Antibody Fv variants against a Streptomyces BlaI/MecI/CopY family regulator

The target is a BlaI/MecI/CopY family transcriptional regulator from Streptomyces, or possibly one domain of it. The modelled site comprises a helix, the loop that follows it, and nearby residues that include the end of the chain.

Target sequence: MGAGTPATAVRRGRRRASGALECEVLAALRRAGTPLTPREVQRELPGALTYCTVVIILRRLHGKHMLTRTPRGRGYAYAAV

Starting Fv: VH: QVQLQESGPGLVKPSETLSLTCTVSGFSLDHGQSHWVRQAPGKGLEWLGVINALGMWKYNTPFTSRLTISVDTSKNQFSLKLSSVTAADTAVYYCARGGLTSDDHWGQGTLVTVSS VL: EIVLTQSPDFQSVTPKEKVTITCRASQSVIYYLHWYQQKPDQSPKLLIKHATTLLSGIPSRFSGSGSGTDFTLTINSLEAEDAATYYCQQDLMQPLTFGQGTKLEIK

Backbone model:
């Protein structure tokens, strides 16, 4: 005689997988078709991604050579196709 | 009001290059994405590729060696070249902007027949 | 590449009945799944974006649901002008891909 499995409780606190967030950021940059700053990317995404998370994702994607970037102010604007 | 219009030869000989232009009015190509999609007679929709105002592009895998998409933002036009065509390339060719994910703007389509 | 598989390929439907079309993705597209309608000799027309969002000017009898890999387009009370071919399409990952299409006819 055993207790039930708690699998359903885990779903409420689950974060999106890291690769899924990268895909969303890429899709937003592709839809824009112009360079976007991290703030502009943040605005294009649904949900509550922090500025810092967006910056981390953009740097990661740029490091994978999937984005170009251009100086903009004190930071960068990023582009993808 | 946004309008897209495909133009180019409707008949192309095998082994030659298919060349089409999409002229956009009522909207600037300075941002966003410009797509080419085709549909063989009686068949489904096939994405060919995309280009943005910066000239960054991506092509669907079967076409990477034959396809060139280009953009001329000063003329508000983008274009398609598909080399070494065969009868399998006979299709209606559509240009589209934003409509694949946001605003839905498609050209009316132009039939290109590959025949001797 | 993400393959989208629609069901059914073809359906003949009586007016005013409910129609359900499904789209299954070979891997998760989250909610980056869109539905198009194409009538003969016309360009595709976007009906629903991001799985559930009905475009302005599209009749409220159309609705979309699902997320991840399993998506559904529903027409609550079919009308004669709804006879068309319907495509799902994903834009989460390149290459962008379409389902094979579902043709609806009116009985």
């Amino acid at each position: 005689m055993g207790a039930g499995t708690p699998a359903t409780a885990v779903r409420r606190g689950r974060r999106r997988a890291s690769g899924a967030l990268e895909c969303e950021v890429l899709a937003a940059l592709r839809r824009a078709g112009t360079p976007l700053t991290p703030r502009e990317v943040q605005r294009e995404l649904p949900g509550a991604l922090t500025y810092c998370t967006v910056v981390i994702i953009l740097r990661r994607l740029h490091g994978k050579h999937m984005l170009t970037r251009t100086p903009r102010g004190r930071g960068y604007a990023y582009a993808a196709v | 009001q946004v309008q897209l219009q495909e133009s180019g030869p409707g008949l192309v000989k095998p082994s030659e290059t298919l060349s089409l232009t999409c002229t956009v009015s009522g909207f600037s190509l300075d941002h966003g994405q410009s797509h080419w999609v085709r549909q063989a007679p009686g068949k489904g929709l096939e994405w060919l590729g995309v280009i943005n105002a910066l000239g960054m592009w991506k092509y669907n895998t079967p076409f990477t060696s034959r396809l060139t998409i280009s953009v001329d933002t000063s003329k508000n036009q983008f274009s398609l070249k598909l080399s070494s065509v065969t009868a399998a390339d006979t299709a209606v060719y559509y240009c589209a902007r934003g409509g694949l994910t946001s605003d839905d703007h498609w050209g009316q389509g132009t039939l290109v027949t590959v025949s001797s | 590449e993400i393959v989208l598989t629609q069901s059914p390929d073809f359906q003949s439907v009586t007016p005013k009945e409910k129609v359900t079309i499904t789209c299954r993705a070979s891997q998760s597209v989250i909610y980056y799944l869109h539905w198009y309608q194409q009538k003969p000799d016309q360009s595709p027309k976007l009906l629903i974006k991001h799985a559930t969002t009905l475009l302005s000017g599209i009749p409220s009898r159309f609705s979309g649901s699902g997320s991840g890999t399993d998506f559904t387009l529903t027409i609550n009370s079919l009308e004669a002008e709804d006879a068309a071919t319907y495509y799902c399409q994903q834009d989460l990952m390149q290459p962008l891909t379409f389902g094979q299409g579902t043709k609806l006819e009116i009985k």

All structures and binding outcomes are computational predictions, and none has been measured. HC and LC mark the antibody's heavy and light chains, each numbered sequentially. Every variant is compared with the parent sequence, the highest-ranked design up to that point.

In the starting model, the LC loops meet the target helix at A20, C23, E24 and R30. The HC loops cover target R30 through P35 and the terminal residues A79 to V81.

The first variant combines HC H31T and LC Y31S. The histidine rests against target T34, while the tyrosine hydrogen-bonds to target E24 and contacts P46. The pair is predicted to strengthen binding and enters the parent sequence. Threonine keeps the contact with target T34, whereas serine makes no consistent contact. The tyrosine's interactions thus appear dispensable, though neither substitution can be credited alone.

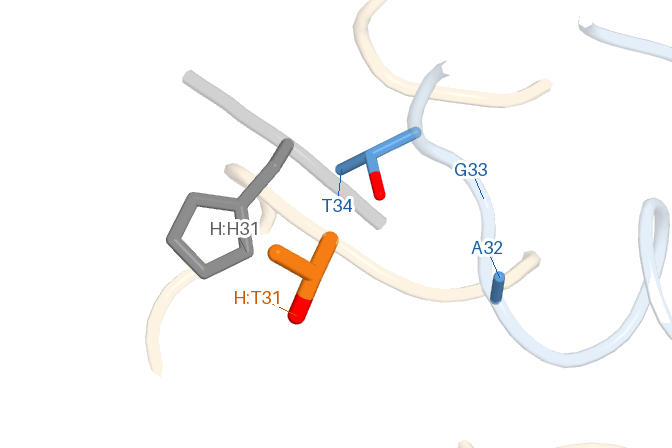
HC H31T, with the old side chain in gray, the new one in orange, and target A32, G33 and T34 in blue. These views use one predicted model apiece and draw its polar contacts as dashes; the text follows the consensus of the predictions, so the two can differ.

LC K49W and LC M93W replace a framework lysine with no regular target partner and a CDR-L3 methionine lying against target C23. This variant ranks lower and is dropped. No reliable binding pose emerges, so crowding by either large indole ring is only a possible explanation.

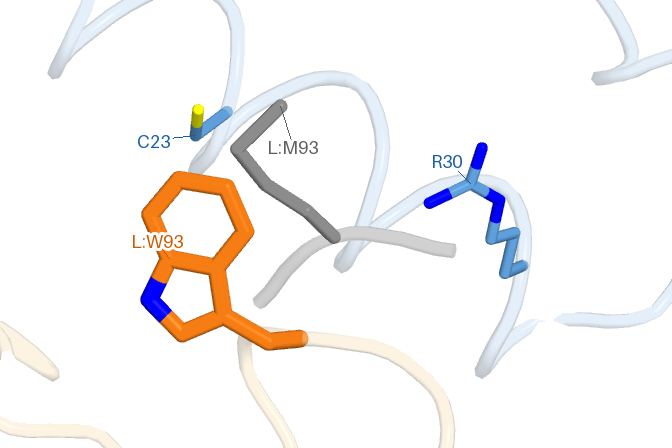
LC M93W with target C23 and R30.

HC M56D changes the CDR-H2 methionine that lies across target A79, A80 and V81. The substitution is predicted to weaken binding, and methionine stays. Although the resulting pose is uncertain, a short, charged aspartate is probably a poor replacement for a flexible hydrophobic chain on this nonpolar patch.

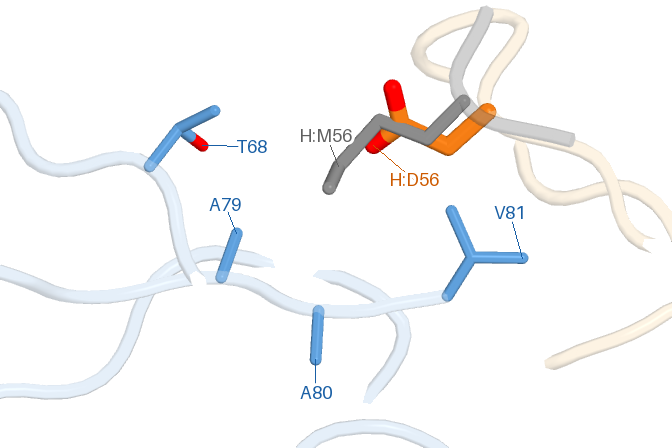
HC M56D with target T68, A79, A80 and V81.

HC D30S and LC D91R remove two aspartates, the first grazing target G33 and T34 and the second grazing target A27. The variant ranks far lower and is discarded. It cannot be placed on the target with confidence. The charge reversal may bring repulsion from target R30 and R31, but this comparison does not separate the substitutions.

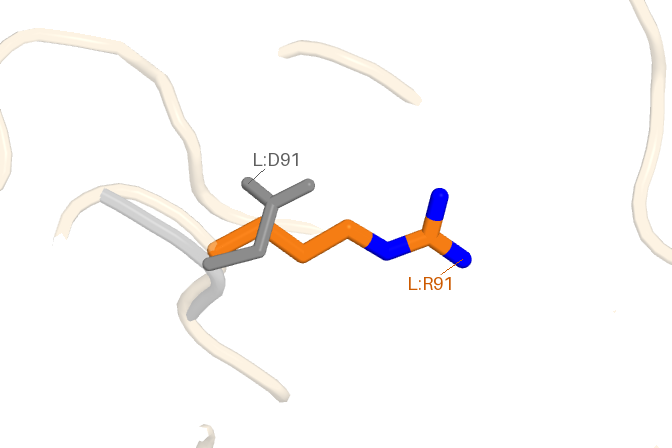
LC D91R, overlaid on the parent pose, with no target residue near enough to draw.

In HC Q33E with HC L54S, the original glutamine contacts target R30 and the leucine contacts target P35. Predicted binding weakens greatly, leaving the parent sequence unchanged. There is no dependable pose to inspect. Serine plausibly gives up the hydrophobic fit against proline, and any attraction between glutamate and arginine is evidently too little to rescue the pair.

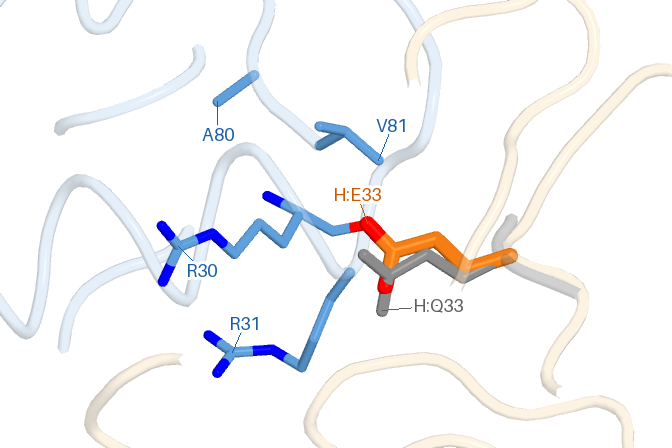
HC Q33E, overlaid on the parent pose, with target R30, R31, A80 and V81.

HC G32E and HC M56Y alter a glycine whose backbone hydrogen-bonds to that of target A32, and the methionine on target A79 to V81. The combination ranks far lower and is not kept. Its pose is unresolved. A side chain in place of glycine could obstruct the close backbone approach, and a rigid tyrosine may fit the terminal patch less well.

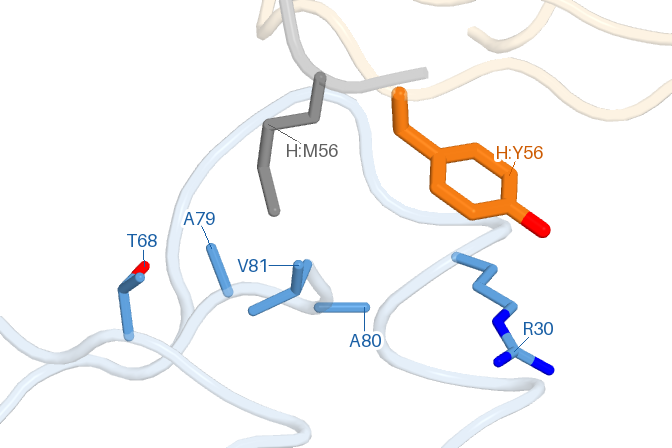
HC M56Y with target R30, T68 and A79 to V81.

LC L92Y and LC M93W put aromatic rings at adjacent positions that both contact target C23. Binding is predicted to weaken sharply, so neither is retained. No trustworthy pose is found. Both variants containing LC M93W rank lower, suggesting limited room here, although each carries a second substitution.

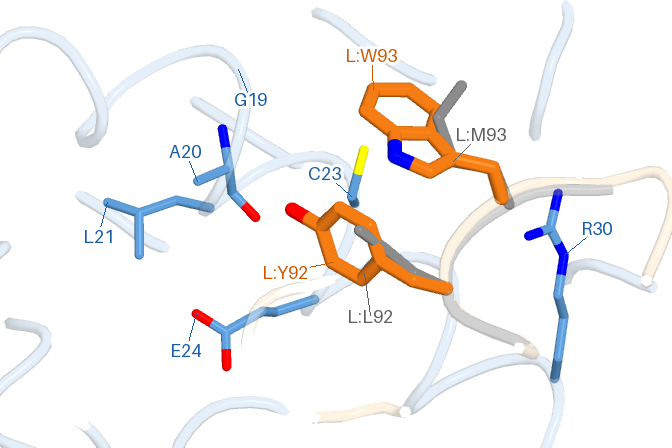
LC L92Y and M93W, overlaid on the parent pose, with target residues including A20, C23, E24 and R30.

HC D30S is next made alone, replacing the aspartate that brushes target G33 and T34. It ranks higher and joins the parent sequence. Serine only skims target G33, so the contacts do not explain the gain. The result does point to LC D91R as the likely liability in the earlier pair.

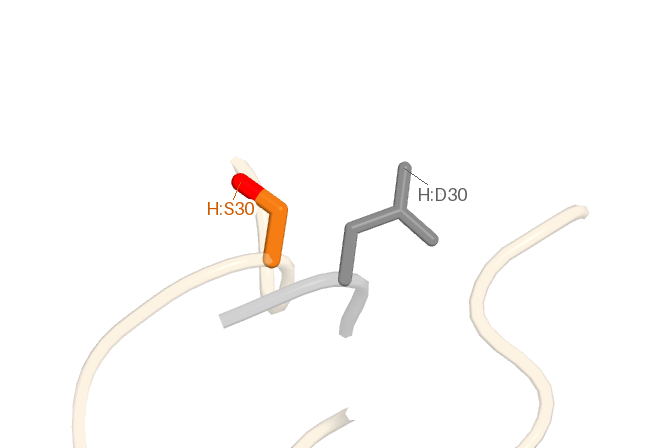
HC D30S, with no target residue near enough to draw.

HC R97E and LC L96V change residues in CDR-H3 and CDR-L3 that have no consistent target contact. The variant ranks lower and is set aside. Neither new residue engages the target, yet the pose shifts. HC G32 loses its hydrogen bond to target A32, and HC Q33 and L54 leave target R31 and P35, respectively. Instead, HC Q33 bonds to the backbone of target A80, HC V50 meets target V81, and HC M56 reaches target T68. One or both original residues may help position the loops.

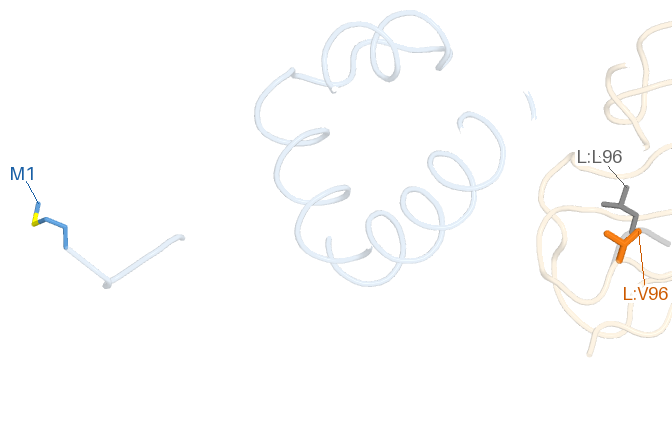
LC L96V with target M1.

LC K49V replaces only the framework lysine, which has no steady partner on the target. Weaker binding is predicted, and lysine remains. Valine also lacks a partner, leaving the loss unexplained by contacts.

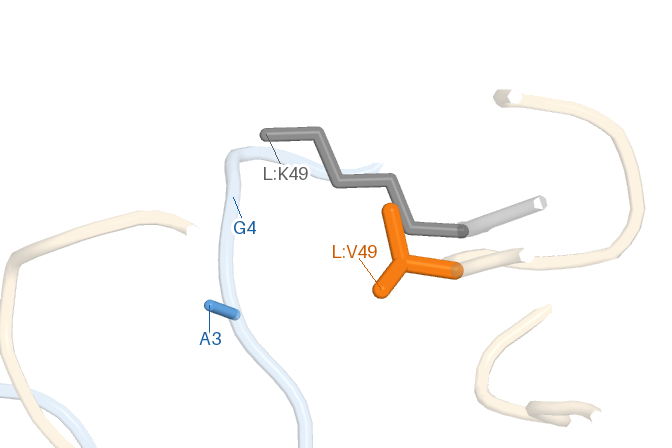
LC K49V with target A3 and G4.

LC H50W and LC M93L exchange a CDR-L2 histidine without stable contacts and the methionine on target C23. This pair ranks lower and is not carried forward. Tryptophan reaches target G4 and P6, and leucine still meets target C23. Added contact near the target's N terminus therefore does not ensure a gain, though either substitution could be responsible.

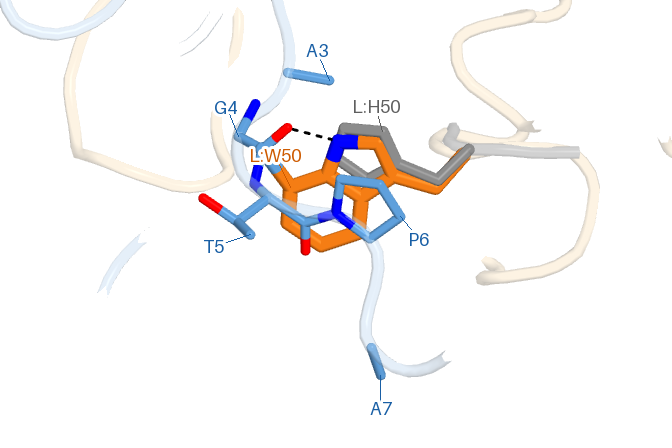
LC H50W with target A3 through A7.

HC W57T and HC D104Y replace a tryptophan that lightly touches target V81 and an aspartate with no persistent contact in this parent's model. The variant ranks far lower and is dropped. Its pose is uncertain, and the sparse original contacts do not account for so large a loss.

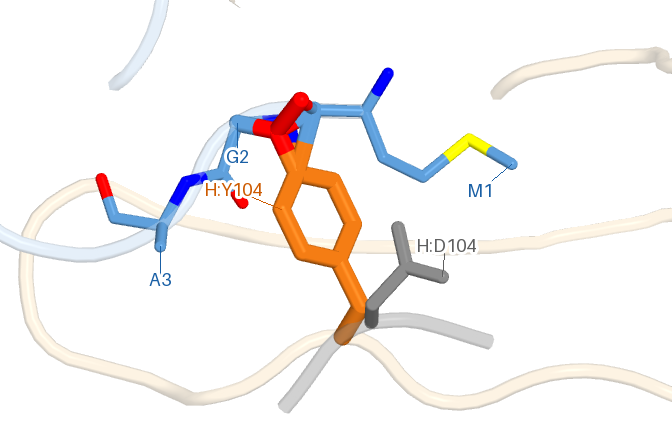
HC D104Y with target M1, G2 and A3.

LC S31L revisits the serine introduced earlier, which makes no regular target contact. Leucine is predicted to weaken binding, so serine stays. The larger side chain finds no partner, and HC Q33 loses contact with target R31. An exposed hydrophobic group may offer no benefit at this position.

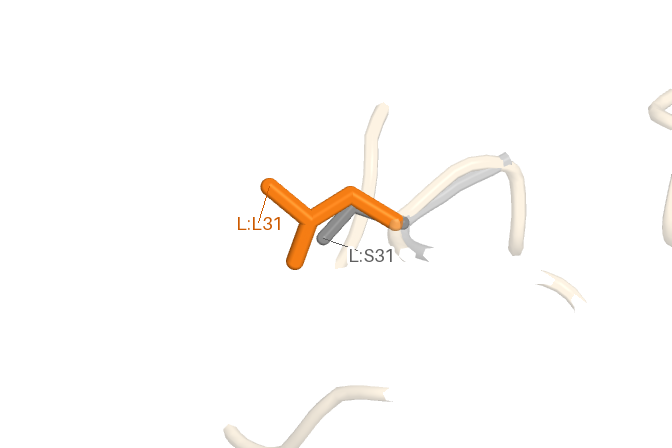
LC S31L, with the parent overlaid on the variant's pose and no target residue near enough to draw.

LC Q89H changes a CDR-L3 glutamine that does not consistently reach the target. The variant ranks higher and becomes the parent sequence. Histidine only brushes target M1, but HC S102 gains a backbone hydrogen bond to target R31. The benefit is plausibly indirect, arising from how CDR-H3 sits against the helix.

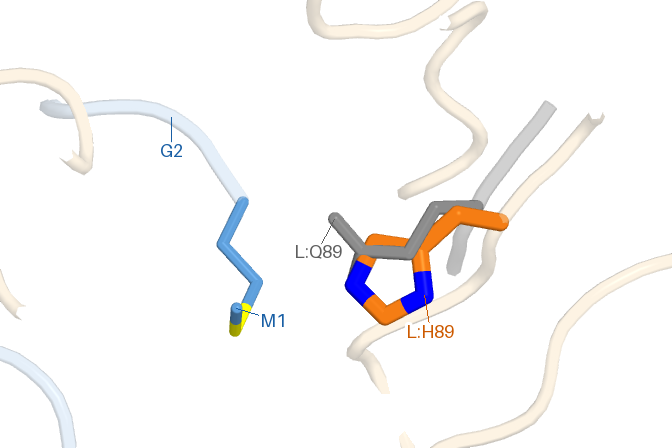
LC Q89H with target M1 and G2.

HC W57T and HC D104Y are then applied to this updated parent, where the tryptophan still grazes target V81 and the aspartate forms a salt bridge with target R31. Predicted binding again weakens greatly, and the pair is discarded. Neither replacement holds a contact, and the pose shifts, taking HC L54 off target P35 and HC M56 off target A79 and A80. Losing the salt bridge may contribute, but the pair also ranks far lower where that bridge is not seen. Disturbed loop support would fit both results.

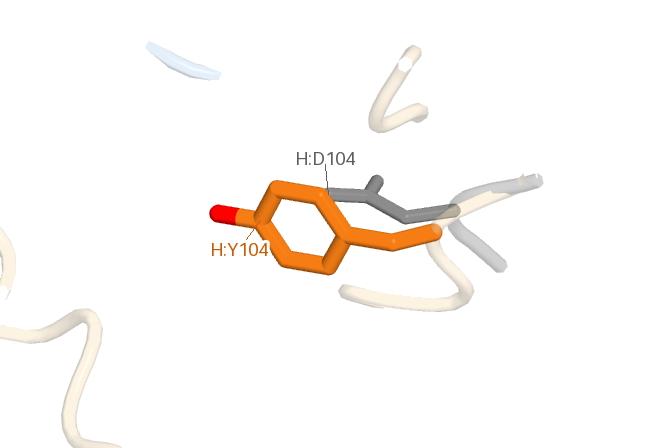
HC D104Y, with the parent overlaid on the variant's pose and no target residue near enough to draw.

LC H50Y replaces a histidine that now rests on target P6. The ranking is essentially unchanged, and the parent sequence is retained. Tyrosine lightly touches target R31, while the backbone hydrogen bonds from HC G99 and S102 to that arginine disappear. Those bonds alone thus seem not to decide the ranking.

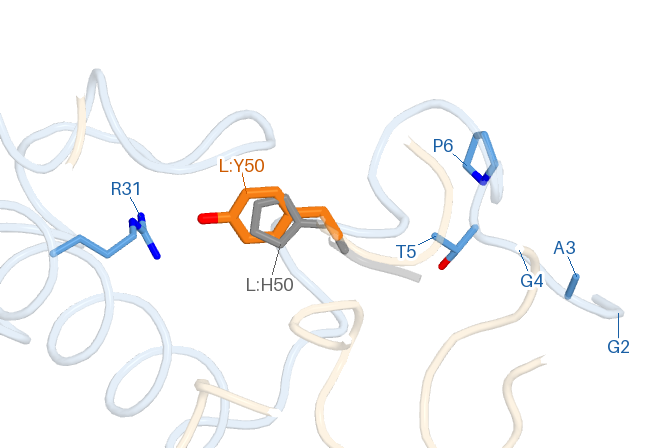
LC H50Y with target G2 through P6 and R31.

HC Q33I and LC Q94L replace two glutamines that lie against target R30. The HC residue also contacts target R31, and the LC residue hydrogen-bonds to the backbone of target V81. Together they are predicted to strengthen binding, and both are kept. Isoleucine and leucine each contact target R30, which gains hydrogen bonds from the backbones of LC D91 and L92. Nonpolar side chains may suit the arginine's aliphatic stem while leaving its charged tip to backbone oxygens, though their separate contributions are unknown.

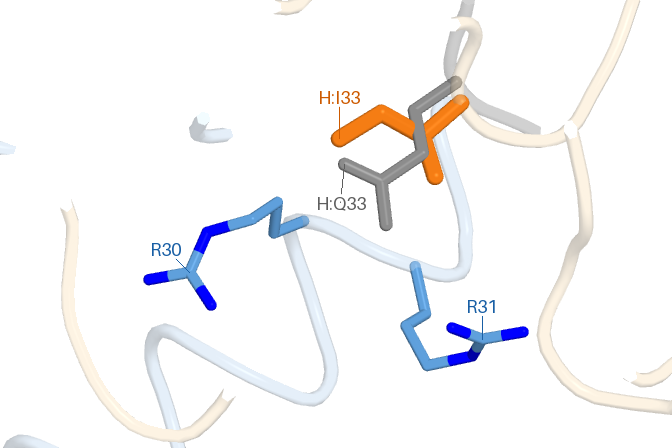
HC Q33I with target R30 and R31.

HC K58V and LC I30Y change a lysine at the edge of target V81 and an isoleucine resting on target E24. The variant ranks far lower and is not adopted. It yields no reliable pose. Tyrosine may crowd the helix, but an effect of losing the lysine cannot be excluded.

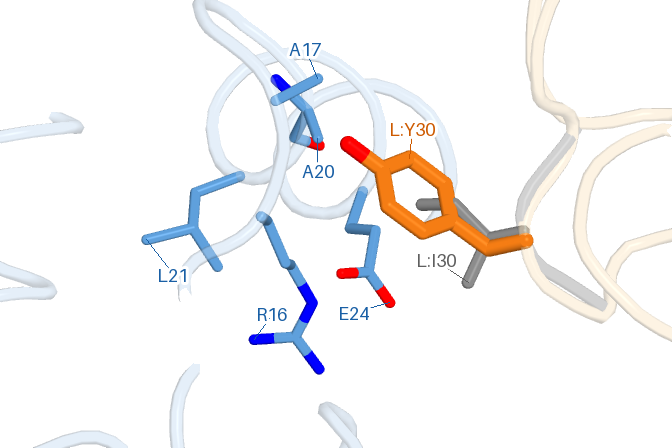
LC I30Y, overlaid on the parent pose, with target R16, A17, A20, L21 and E24.

The best design overall carries HC D30S, H31T and Q33I with LC Y31S, Q89H and Q94L. It ranks far higher than the starting Fv, and its interface is predicted with confidence.

Final Fv: VH: QVQLQESGPGLVKPSETLSLTCTVSGFSLSTGISHWVRQAPGKGLEWLGVINALGMWKYNTPFTSRLTISVDTSKNQFSLKLSSVTAADTAVYYCARGGLTSDDHWGQGTLVTVSS VL: EIVLTQSPDFQSVTPKEKVTITCRASQSVISYLHWYQQKPDQSPKLLIKHATTLLSGIPSRFSGSGSGTDFTLTINSLEAEDAATYYCHQDLMLPLTFGQGTKLEIK

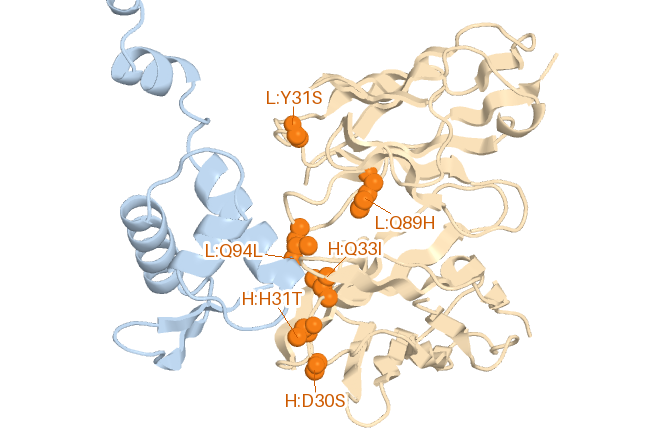
The final complex, with the target in pale blue, the Fv in pale orange, and side chains that differ from the start as orange spheres.

The predictions favor a binder that surrounds target R30 and R31. Target R30 takes aliphatic side chains at HC 33 and LC 94, plus backbone hydrogen bonds from CDR-L3. Target R31 takes salt bridges from HC D104 and LC D91, packing from HC L100, and backbone bonds from CDR-H3. On one flank, the models favor glycine at HC 32 against target A32, leucine at HC 54 on target P35, and a flexible hydrophobic methionine at HC 56 across target A79 to V81. On the other, aliphatic LC I30, L92 and M93 cover target C23 and E24, with LC Y32 hydrogen-bonding to the glutamate.

Small polar residues are favored at HC 30, HC 31 and LC 31, as is histidine at LC 89. The predictions argue against aspartate at HC 56 and against replacing LC K49. On evidence from paired substitutions, they also disfavor positive charge at LC 91, aromatic bulk at LC 30, 92 and 93, and changing HC W57 with HC D104 or HC R97 with LC L96, even where direct contact looks slight.